A lysine on one strand of the target, a bacterial nucleotidyltransferase domain-containing protein, meets this nanobody in different ways at once: binder leucines lean against it while the backbone of CDR3 hydrogen-bonds to it. Every structure and outcome here is a model's prediction, and none comes from a laboratory.

Target: MMITQKQIEEIIDRISSHFKPSKIILFGSYGEGVPTPDSDLDLLVVVKDSDQPRYKRAREIRKLLWGIIDIPKDILVYTQEEIGEWKGVKEAFITSVLEKGKIVYEN

Starting nanobody: QLQLVESGGGLVQAGGSMRLSCAASGFYIILSMGWHRQAPGKQRELVAKIRYGYTEYDDSVKGRFTISRDNTKNTVYLQMNSLKVEDTAVYYCAAEDLKIYGDELYWGQGTQVTVSS

The predicted pose of the binder on its target:
Amino acid sequence: MMITQKQIEEIIDRISSHFKPSKIILFGSYGEGVPTPDSDLDLLVVVKDSDQPRYKRAREIRKLLWGIIDIPKDILVYTQEEIGEWKGVKEAFITSVLEKGKIVYEN
Amino acid sequence: QLQLVESGGGLVQAGGSMRLSCAASGFYIILSMGWHRQAPGKQRELVAKIRYGYTEYDDSVKGRFTISRDNTKNTVYLQMNSLKVEDTAVYYCAAEDLKIYGDELYWGQGTQVTVSS
Repeated sequence: MMITQKQIEEIIDRISSHFKPSKIILFGSYGEGVPTPDSDLDLLVVVKDSDQPRYKRAREIRKLLWGIIDIPKDILVYTQEEIGEWKGVKEAFITSVLEKGKIVYEN
Repeated sequence: QLQLVESGGGLVQAGGSMRLSCAASGFYIILSMGWHRQAPGKQRELVAKIRYGYTEYDDSVKGRFTISRDNTKNTVYLQMNSLKVEDTAVYYCAAEDLKIYGDELYWGQGTQVTVSS
């Protein structure tokens, strides 16, 4: 089942209230504008800084989103510094996400 | 069928106020909405844009115009205060939908705003 306006708004509200990100970006099929009922929800969350490794940041967001939607999720959480380290690398996965993704929140 | 319907335009005297509305229908998930304007002999330019957590204004309208979105409706508003003759233009509502490929915008038909001295 594809996500709804209400679901994306709740996702944004929960993430922004707890993590105060600079951006939330959809990537994958949702980010490319071609979602189907079978699409995963792929999220990049950009935060100012973190003292945790990326997988722990992603795990916290996954817990936070529990109960909103029941579809597979791929969640990445990068700091602004980590984004900067890859900005010049055209072939990097994160560069592709930043170029092809759709911004759903920006602060 | 995707539709953006602008309303609220018309004639107003310089220094006056006007509120534009844009109602969206048929969209899947609206990521952003905004207003652009095109004055005679000029290119269409961004006036204001709103997305979750963010608003952006052209420098020429900062402090005078306010964009807002109704949380319960797919409707965006542009409150225009302290209007100047140079604000005269056709104002177009624009929206970015999640199912639109790339970063393309869907456009309304526009509403004329005329500011007289």

Numbering runs sequentially along each chain, with no antibody scheme. That lysine is the target's Lys102. The binder's CDR1 lies across the target's N-terminal residues, CDR2 follows the strand from Ile103 to Glu106, and CDR3 reaches Leu26, Tyr30 and Pro35. Each design adds substitutions to the reference, the best design so far.

## Positions 31 and 51

Suppose you are considering p.Leu31Val + p.Arg51Trp: does it bind better or worse than the start? Far worse, the prediction says. The binder's Leu31 rests against the target's Lys102 and Val104, and its Arg51 hydrogen-bonds to the backbone of target Ile103. With the shorter valine and bulky tryptophan, no reliable pose emerges, and neither substitution can be blamed alone.

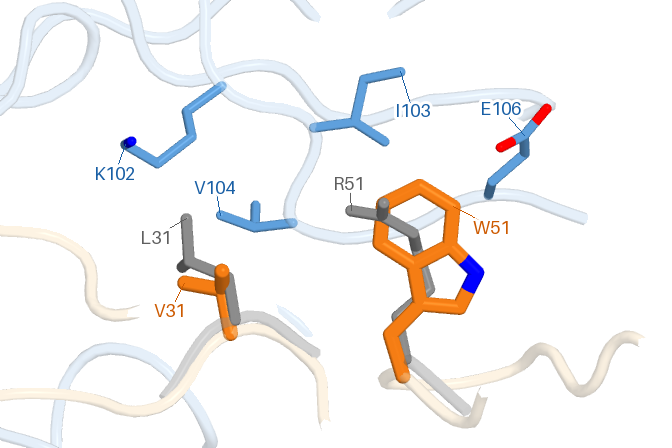
Close-up of p.Leu31Val + p.Arg51Trp, with old side chains gray, new ones orange, and target Lys102, Ile103, Val104 and Glu106 blue. In every panel, a dashed line is a polar contact in that particular model; the text counts only contacts that most of the models share.

## Polar residues in CDR2

True or false: p.Arg51Ser + p.Tyr54Asn weakens binding? False; predicted binding improves, and this becomes the reference. Serine gives up arginine's hold on target Ile103, and asparagine only grazes target Glu106, where tyrosine rested. Meanwhile, binder Tyr52 gains contact with target Val104. These contacts do not readily explain the improvement.

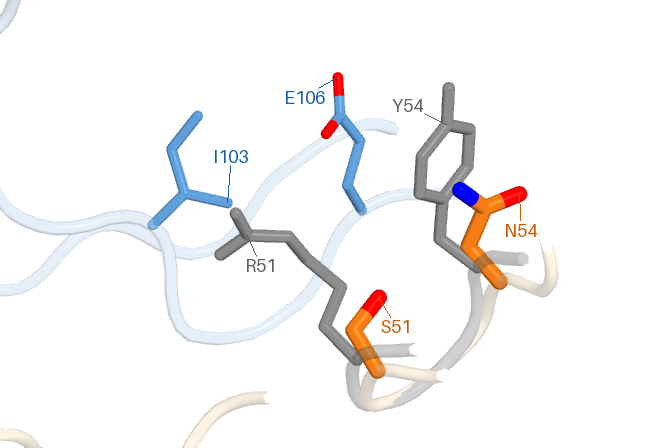
The pair p.Arg51Ser + p.Tyr54Asn beside target Ile103 and Glu106.

## Methionine at 31

Tighter or looser after p.Leu31Met? Looser, as modelled. Methionine keeps leucine's contact with target Val104 but loses Lys102, although binder Asn71 now touches target Glu9. Leucine's branched shape probably fits this strand better than a flexible chain does.

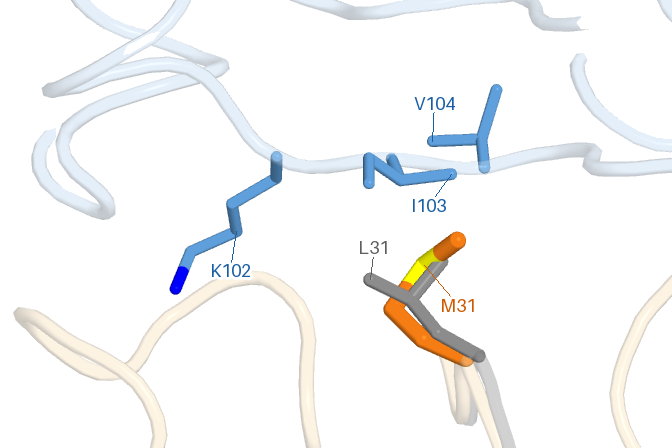
The substitution p.Leu31Met beside target Lys102, Ile103 and Val104.

## An acid at 28

Is p.Tyr28Asp a stronger or weaker binder than the reference? It is predicted to be much weaker. In CDR1, Tyr28 lies against target Met2 and hydrogen-bonds to the backbone of target Ile3. Aspartate leaves the binder without a dependable placement, perhaps because a short, charged group cannot cover a greasy methionine.

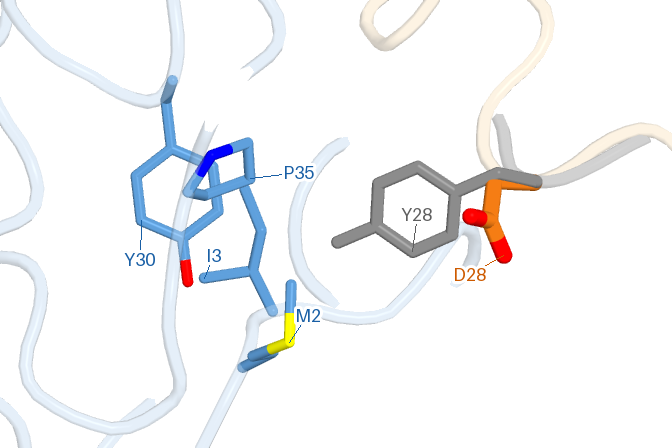
The substitution p.Tyr28Asp with target Met2, Ile3, Tyr30 and Pro35.

## Valine at 53

How would you rate p.Gly53Val: better, worse or equivalent? A far worse binder, by computation. This CDR2 glycine only brushes the target's Tyr105, Glu106 and Asn107. Valine presses against Tyr105, but binder Tyr52 loses its contacts with target Val104 and Tyr105 and its hydrogen bond to Glu9. The added side chain seems to displace its neighbor.

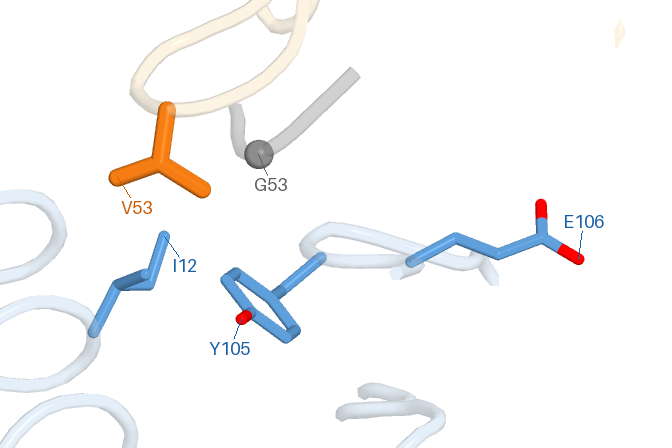
The substitution p.Gly53Val near target Ile12, Tyr105 and Glu106.

## Positions 31 and 52

Would p.Leu31Asp + p.Tyr52Phe bind better or worse if you ordered it? Expected binding drops sharply, and the pose is uncertain. Aspartate puts a charge where leucine met target Val104. Phenylalanine removes the hydroxyl from a tyrosine that hydrogen-bonds to target Gln5 and Glu9. Either change could contribute.

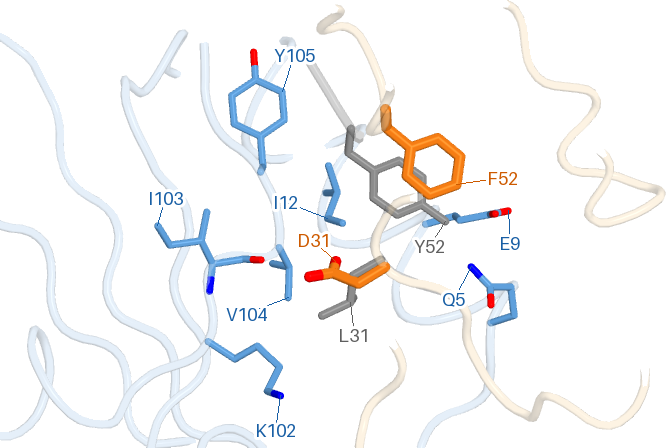
The p.Leu31Asp + p.Tyr52Phe variant laid onto the earlier pose, with target Gln5, Glu9, Lys102 and Val104.

## Phenylalanine at 52

True or false: with p.Tyr52Phe alone, the nanobody binds less well? True, in the prediction. The ring still touches target Glu9, Ile12 and Val104, but loses Tyr105, the hydrogen bonds to Gln5 and Glu9, and the backbone pairing with Glu106. Binder Leu98 gains a backbone hydrogen bond to target Lys102, while binder Lys99 leaves target Met2. The hydroxyl plausibly helps seat CDR2 between helix and strand.

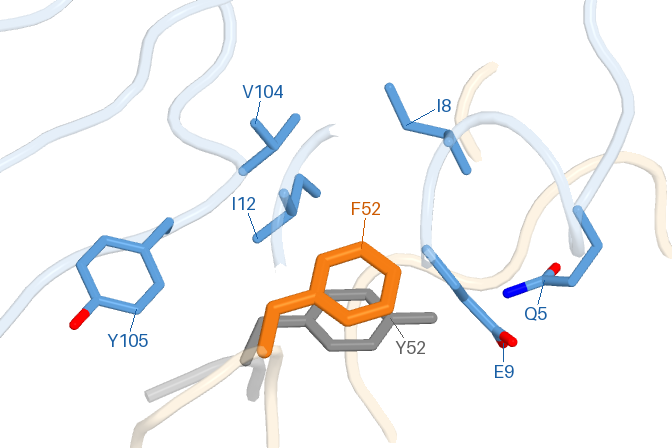
The substitution p.Tyr52Phe among target Gln5, Glu9, Ile12, Val104 and Tyr105.

## Positions 28 and 98

Does p.Tyr28Arg + p.Leu98Tyr tighten or loosen binding? It loosens predicted binding. The binder adopts a different pose, with Arg28 forming salt bridges to target Glu9 and Asp13 instead of meeting Met2 and Ile3. In CDR3, Tyr98 retains leucine's contacts with target Leu26 and Lys102, reaches Gln5 and Ile8, and hydrogen-bonds to the Tyr30 backbone. Attractive new contacts need not make a better interface.

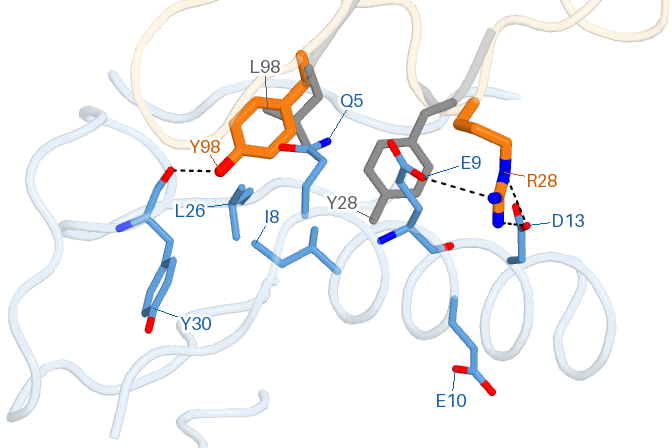
The pair p.Tyr28Arg + p.Leu98Tyr, with the old binder laid onto the new pose, near target Gln5, Glu9, Asp13, Leu26 and Tyr30.

## Positions 51 and 100

Stronger or weaker with p.Ser51Arg + p.Ile100Val? Stronger, as computed, so both substitutions enter the reference. Serine has no lasting target contact, whereas the returning arginine regains Ile103 and forms a salt bridge with Glu106. Binder Val100 keeps isoleucine's backbone hydrogen bond to target Lys102, and binder Tyr52 loses target Val104. Arginine is a tempting explanation, but this design does not isolate it.

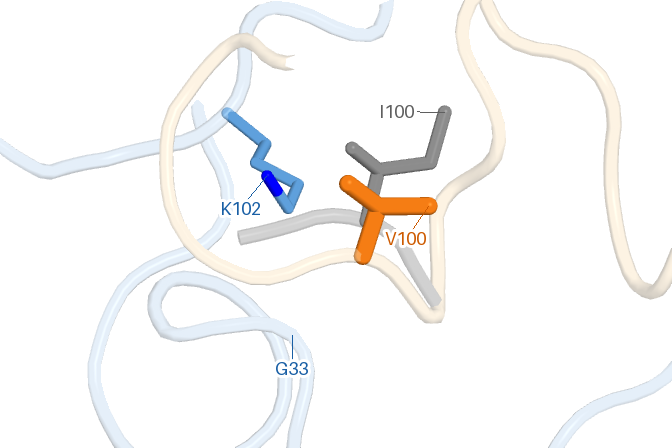
The substitution p.Ile100Val beside target Gly33 and Lys102.

## Lysine and glycine in CDR3

Is p.Leu98Lys + p.Val100Gly better, worse or equivalent? Far worse in predicted binding, with no trustworthy pose. Lysine brings a charge to where leucine sits against target Leu26, Tyr30 and the positive Lys102. Glycine may also slacken the backbone that bonds to that target lysine. Their effects cannot be separated here.

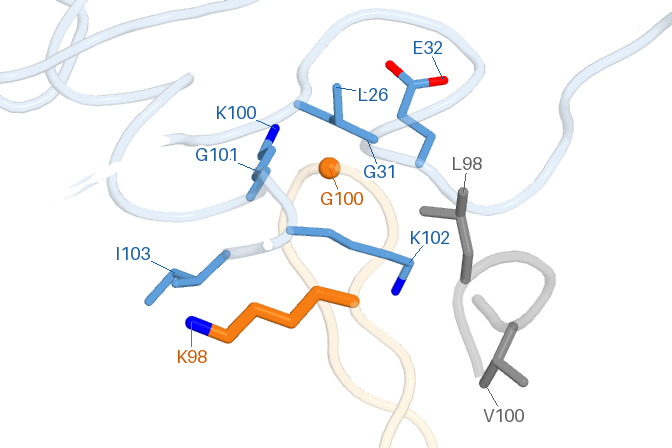
The p.Leu98Lys + p.Val100Gly variant laid onto the earlier pose, with target Leu26, Glu32 and Lys102.

## Positions 28 and 51

Before ordering p.Tyr28Phe + p.Arg51Thr, should you expect better or worse binding? Expect much worse. Phenylalanine touches target Met2, Tyr30 and Pro35 but lacks tyrosine's hydrogen bond to Ile3. Threonine abandons target Ile103 and Glu106, and binder Asn54 loses the backbone bond it makes to Glu106 in the reference. A new salt bridge from binder Glu96 to target Lys102 apparently cannot compensate.

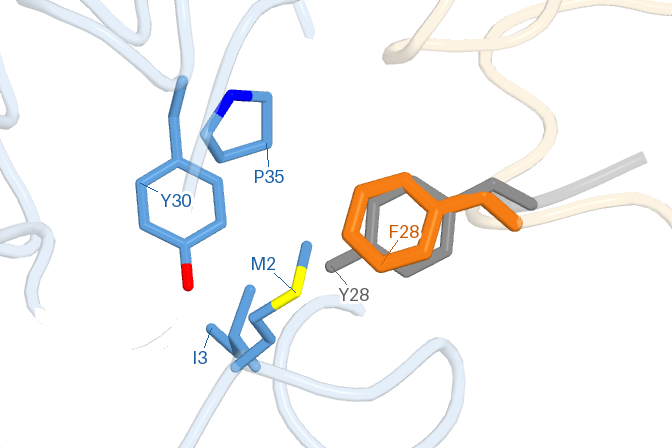
The substitution p.Tyr28Phe with target Met2, Ile3, Tyr30 and Pro35.

## Positions 53 and 98

True or false: p.Gly53Thr + p.Leu98Phe falls short of the reference? True; modelled binding is far poorer, and the binder cannot be placed with confidence. Threonine may crowd CDR2 near target Tyr105, while phenylalanine may overfill leucine's place by target Leu26 and Tyr30.

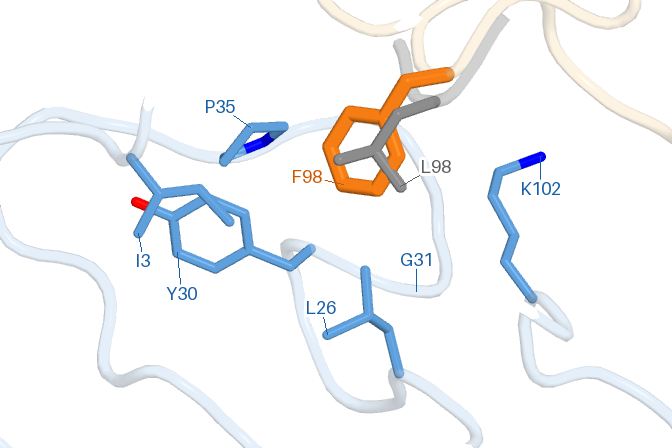
The substitution p.Leu98Phe among target Ile3, Leu26, Tyr30 and Lys102.

## Isoleucine at 101

Tighter or looser with p.Tyr101Ile? Neither, really, in the prediction, so the reference keeps tyrosine. This CDR3 position trades a glancing touch on target Glu32 for contact with Val34. Neither side chain appears to offer an advantage beside this target loop.

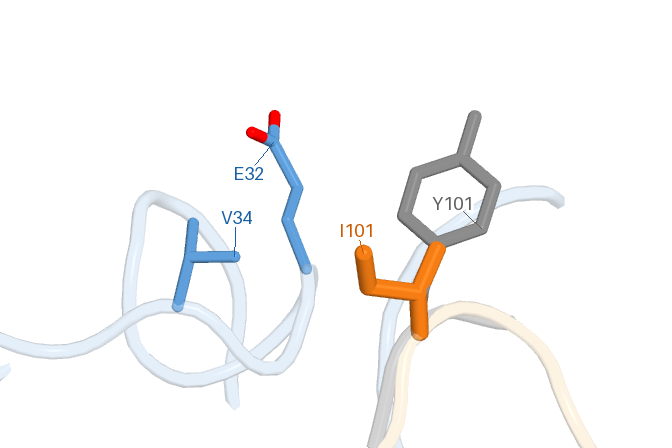
The substitution p.Tyr101Ile beside target Glu32 and Val34.

## Glycine at 54

Is p.Asn54Gly stronger or weaker than the reference? It is predicted to be stronger, and becomes the new reference. Glycine loses asparagine's backbone hydrogen bond to target Glu106 and scarcely meets that residue. However, binder Arg51 now lies against Glu106 as well as forming the salt bridge. Removing a side chain may give the loop room to settle.

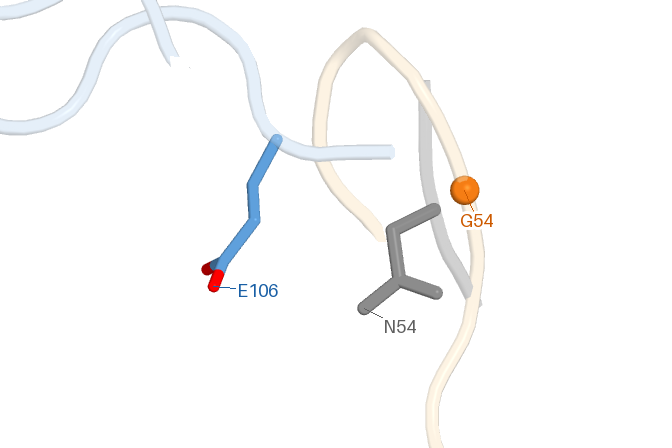
The substitution p.Asn54Gly beside target Glu106.

## Methionine at 28

What is your verdict on p.Tyr28Met: better, worse or equivalent? A much worse binder, as modelled. Methionine touches target Met2 and Pro35 but loses the hydrogen bond to Ile3. Although binder Ile30 gains a backbone bond to target Gln5, binder Leu31 loses target Val104 and binder Arg51 loses target Glu106. Tyrosine may therefore help position the binder well beyond its own contacts.

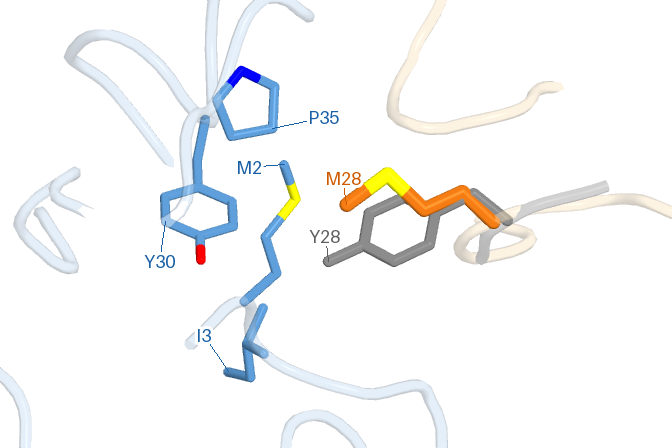
The substitution p.Tyr28Met with target Met2, Ile3, Tyr30 and Pro35.

## Positions 53 and 99

Would ordering p.Gly53Lys + p.Lys99Asn get you better or worse binding? Worse; predicted binding drops. Unlike glycine, Lys53 leans on target Tyr105 and forms a salt bridge with Asp13, which binder Tyr52 now also engages. But asparagine surrenders lysine's packing against target Met2 and Pro35, and the binder's Leu31 and Arg51 lose target Val104 and Glu106, respectively. The gains seem not to repay these losses.

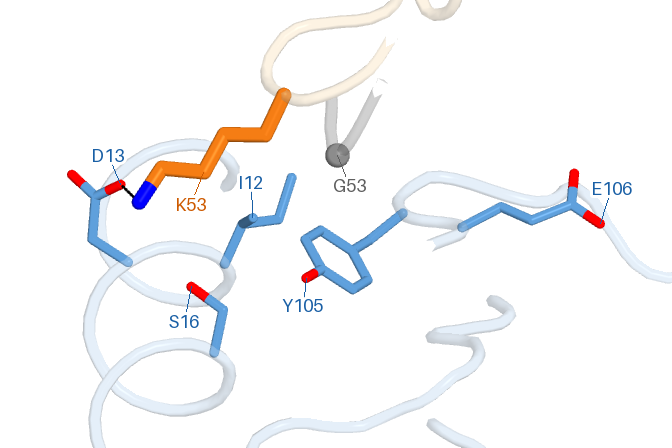
The substitution p.Gly53Lys near target Ile12, Asp13, Tyr105 and Glu106.

## Isoleucine at 54

True or false: p.Gly54Ile binds less well than the reference? True, by prediction. Isoleucine packs against target Glu106 and pairs with its backbone, where glycine hardly touches, and binder Asn71 hydrogen-bonds to target Glu9. Yet binder Glu56 now sits close to Glu106, and repulsion between these acids may outweigh the additions.

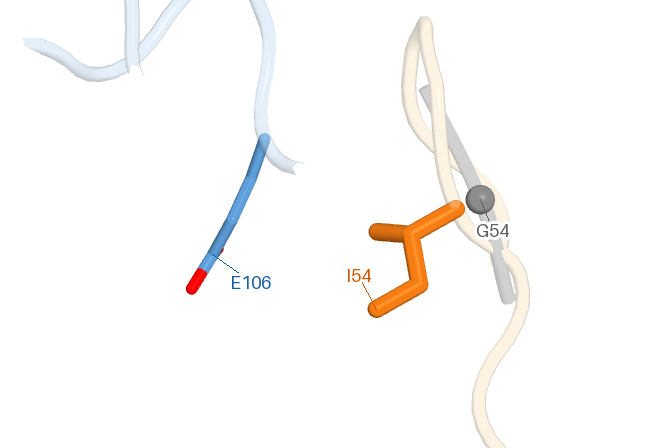
The substitution p.Gly54Ile beside target Glu106.

## What this target wants

The best design of the series carries p.Tyr54Gly + p.Ile100Val relative to the start. It is predicted to bind far better than the start, with a confidently modelled interface.

Final nanobody: QLQLVESGGGLVQAGGSMRLSCAASGFYIILSMGWHRQAPGKQRELVAKIRYGGTEYDDSVKGRFTISRDNTKNTVYLQMNSLKVEDTAVYYCAAEDLKVYGDELYWGQGTQVTVSS

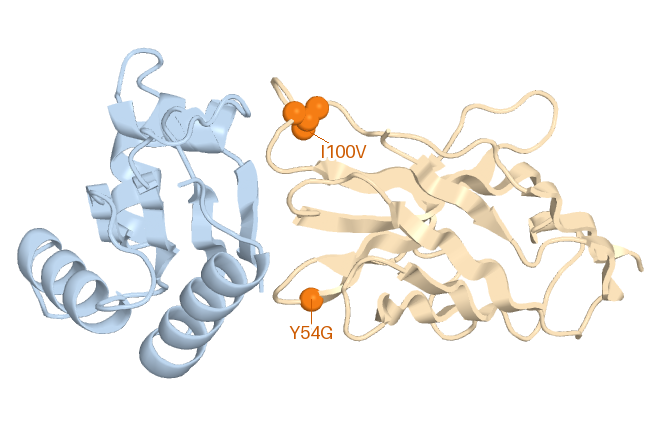
The whole final complex, with the target pale blue, the binder pale orange and side chains that differ from the start as orange spheres.

In CDR1, the predictions favor Tyr28, whose ring and hydroxyl suit target Met2 and the Ile3 backbone, and Leu31, a branched hydrophobe spanning target Lys102 and Val104. Binder Ile29 also covers the target's N-terminal stretch, though no design varies it.

In CDR2, they favor Tyr52, with its hydroxyl toward target Glu9, followed by glycines at 53 and 54. Binder Arg51 complements target Ile103 and Glu106, although it is never changed alone and serine also appears there in an improved design.

In CDR3, the favored design sets Leu98 against target Leu26, Tyr30 and Lys102, and Lys99 against target Met2 and Pro35. The backbones of binder Val100 and Gly102 hydrogen-bond to target Lys102, while position 101 accepts tyrosine or isoleucine.

The predictions discourage replacing the binder's Tyr28 or Tyr52 and adding bulk at 53 or 54. Charge or a ring at 98 also looks unfavorable, though only paired substitutions test it. Above all, they favor designs that keep these contacts together over those that gain a new one at their expense.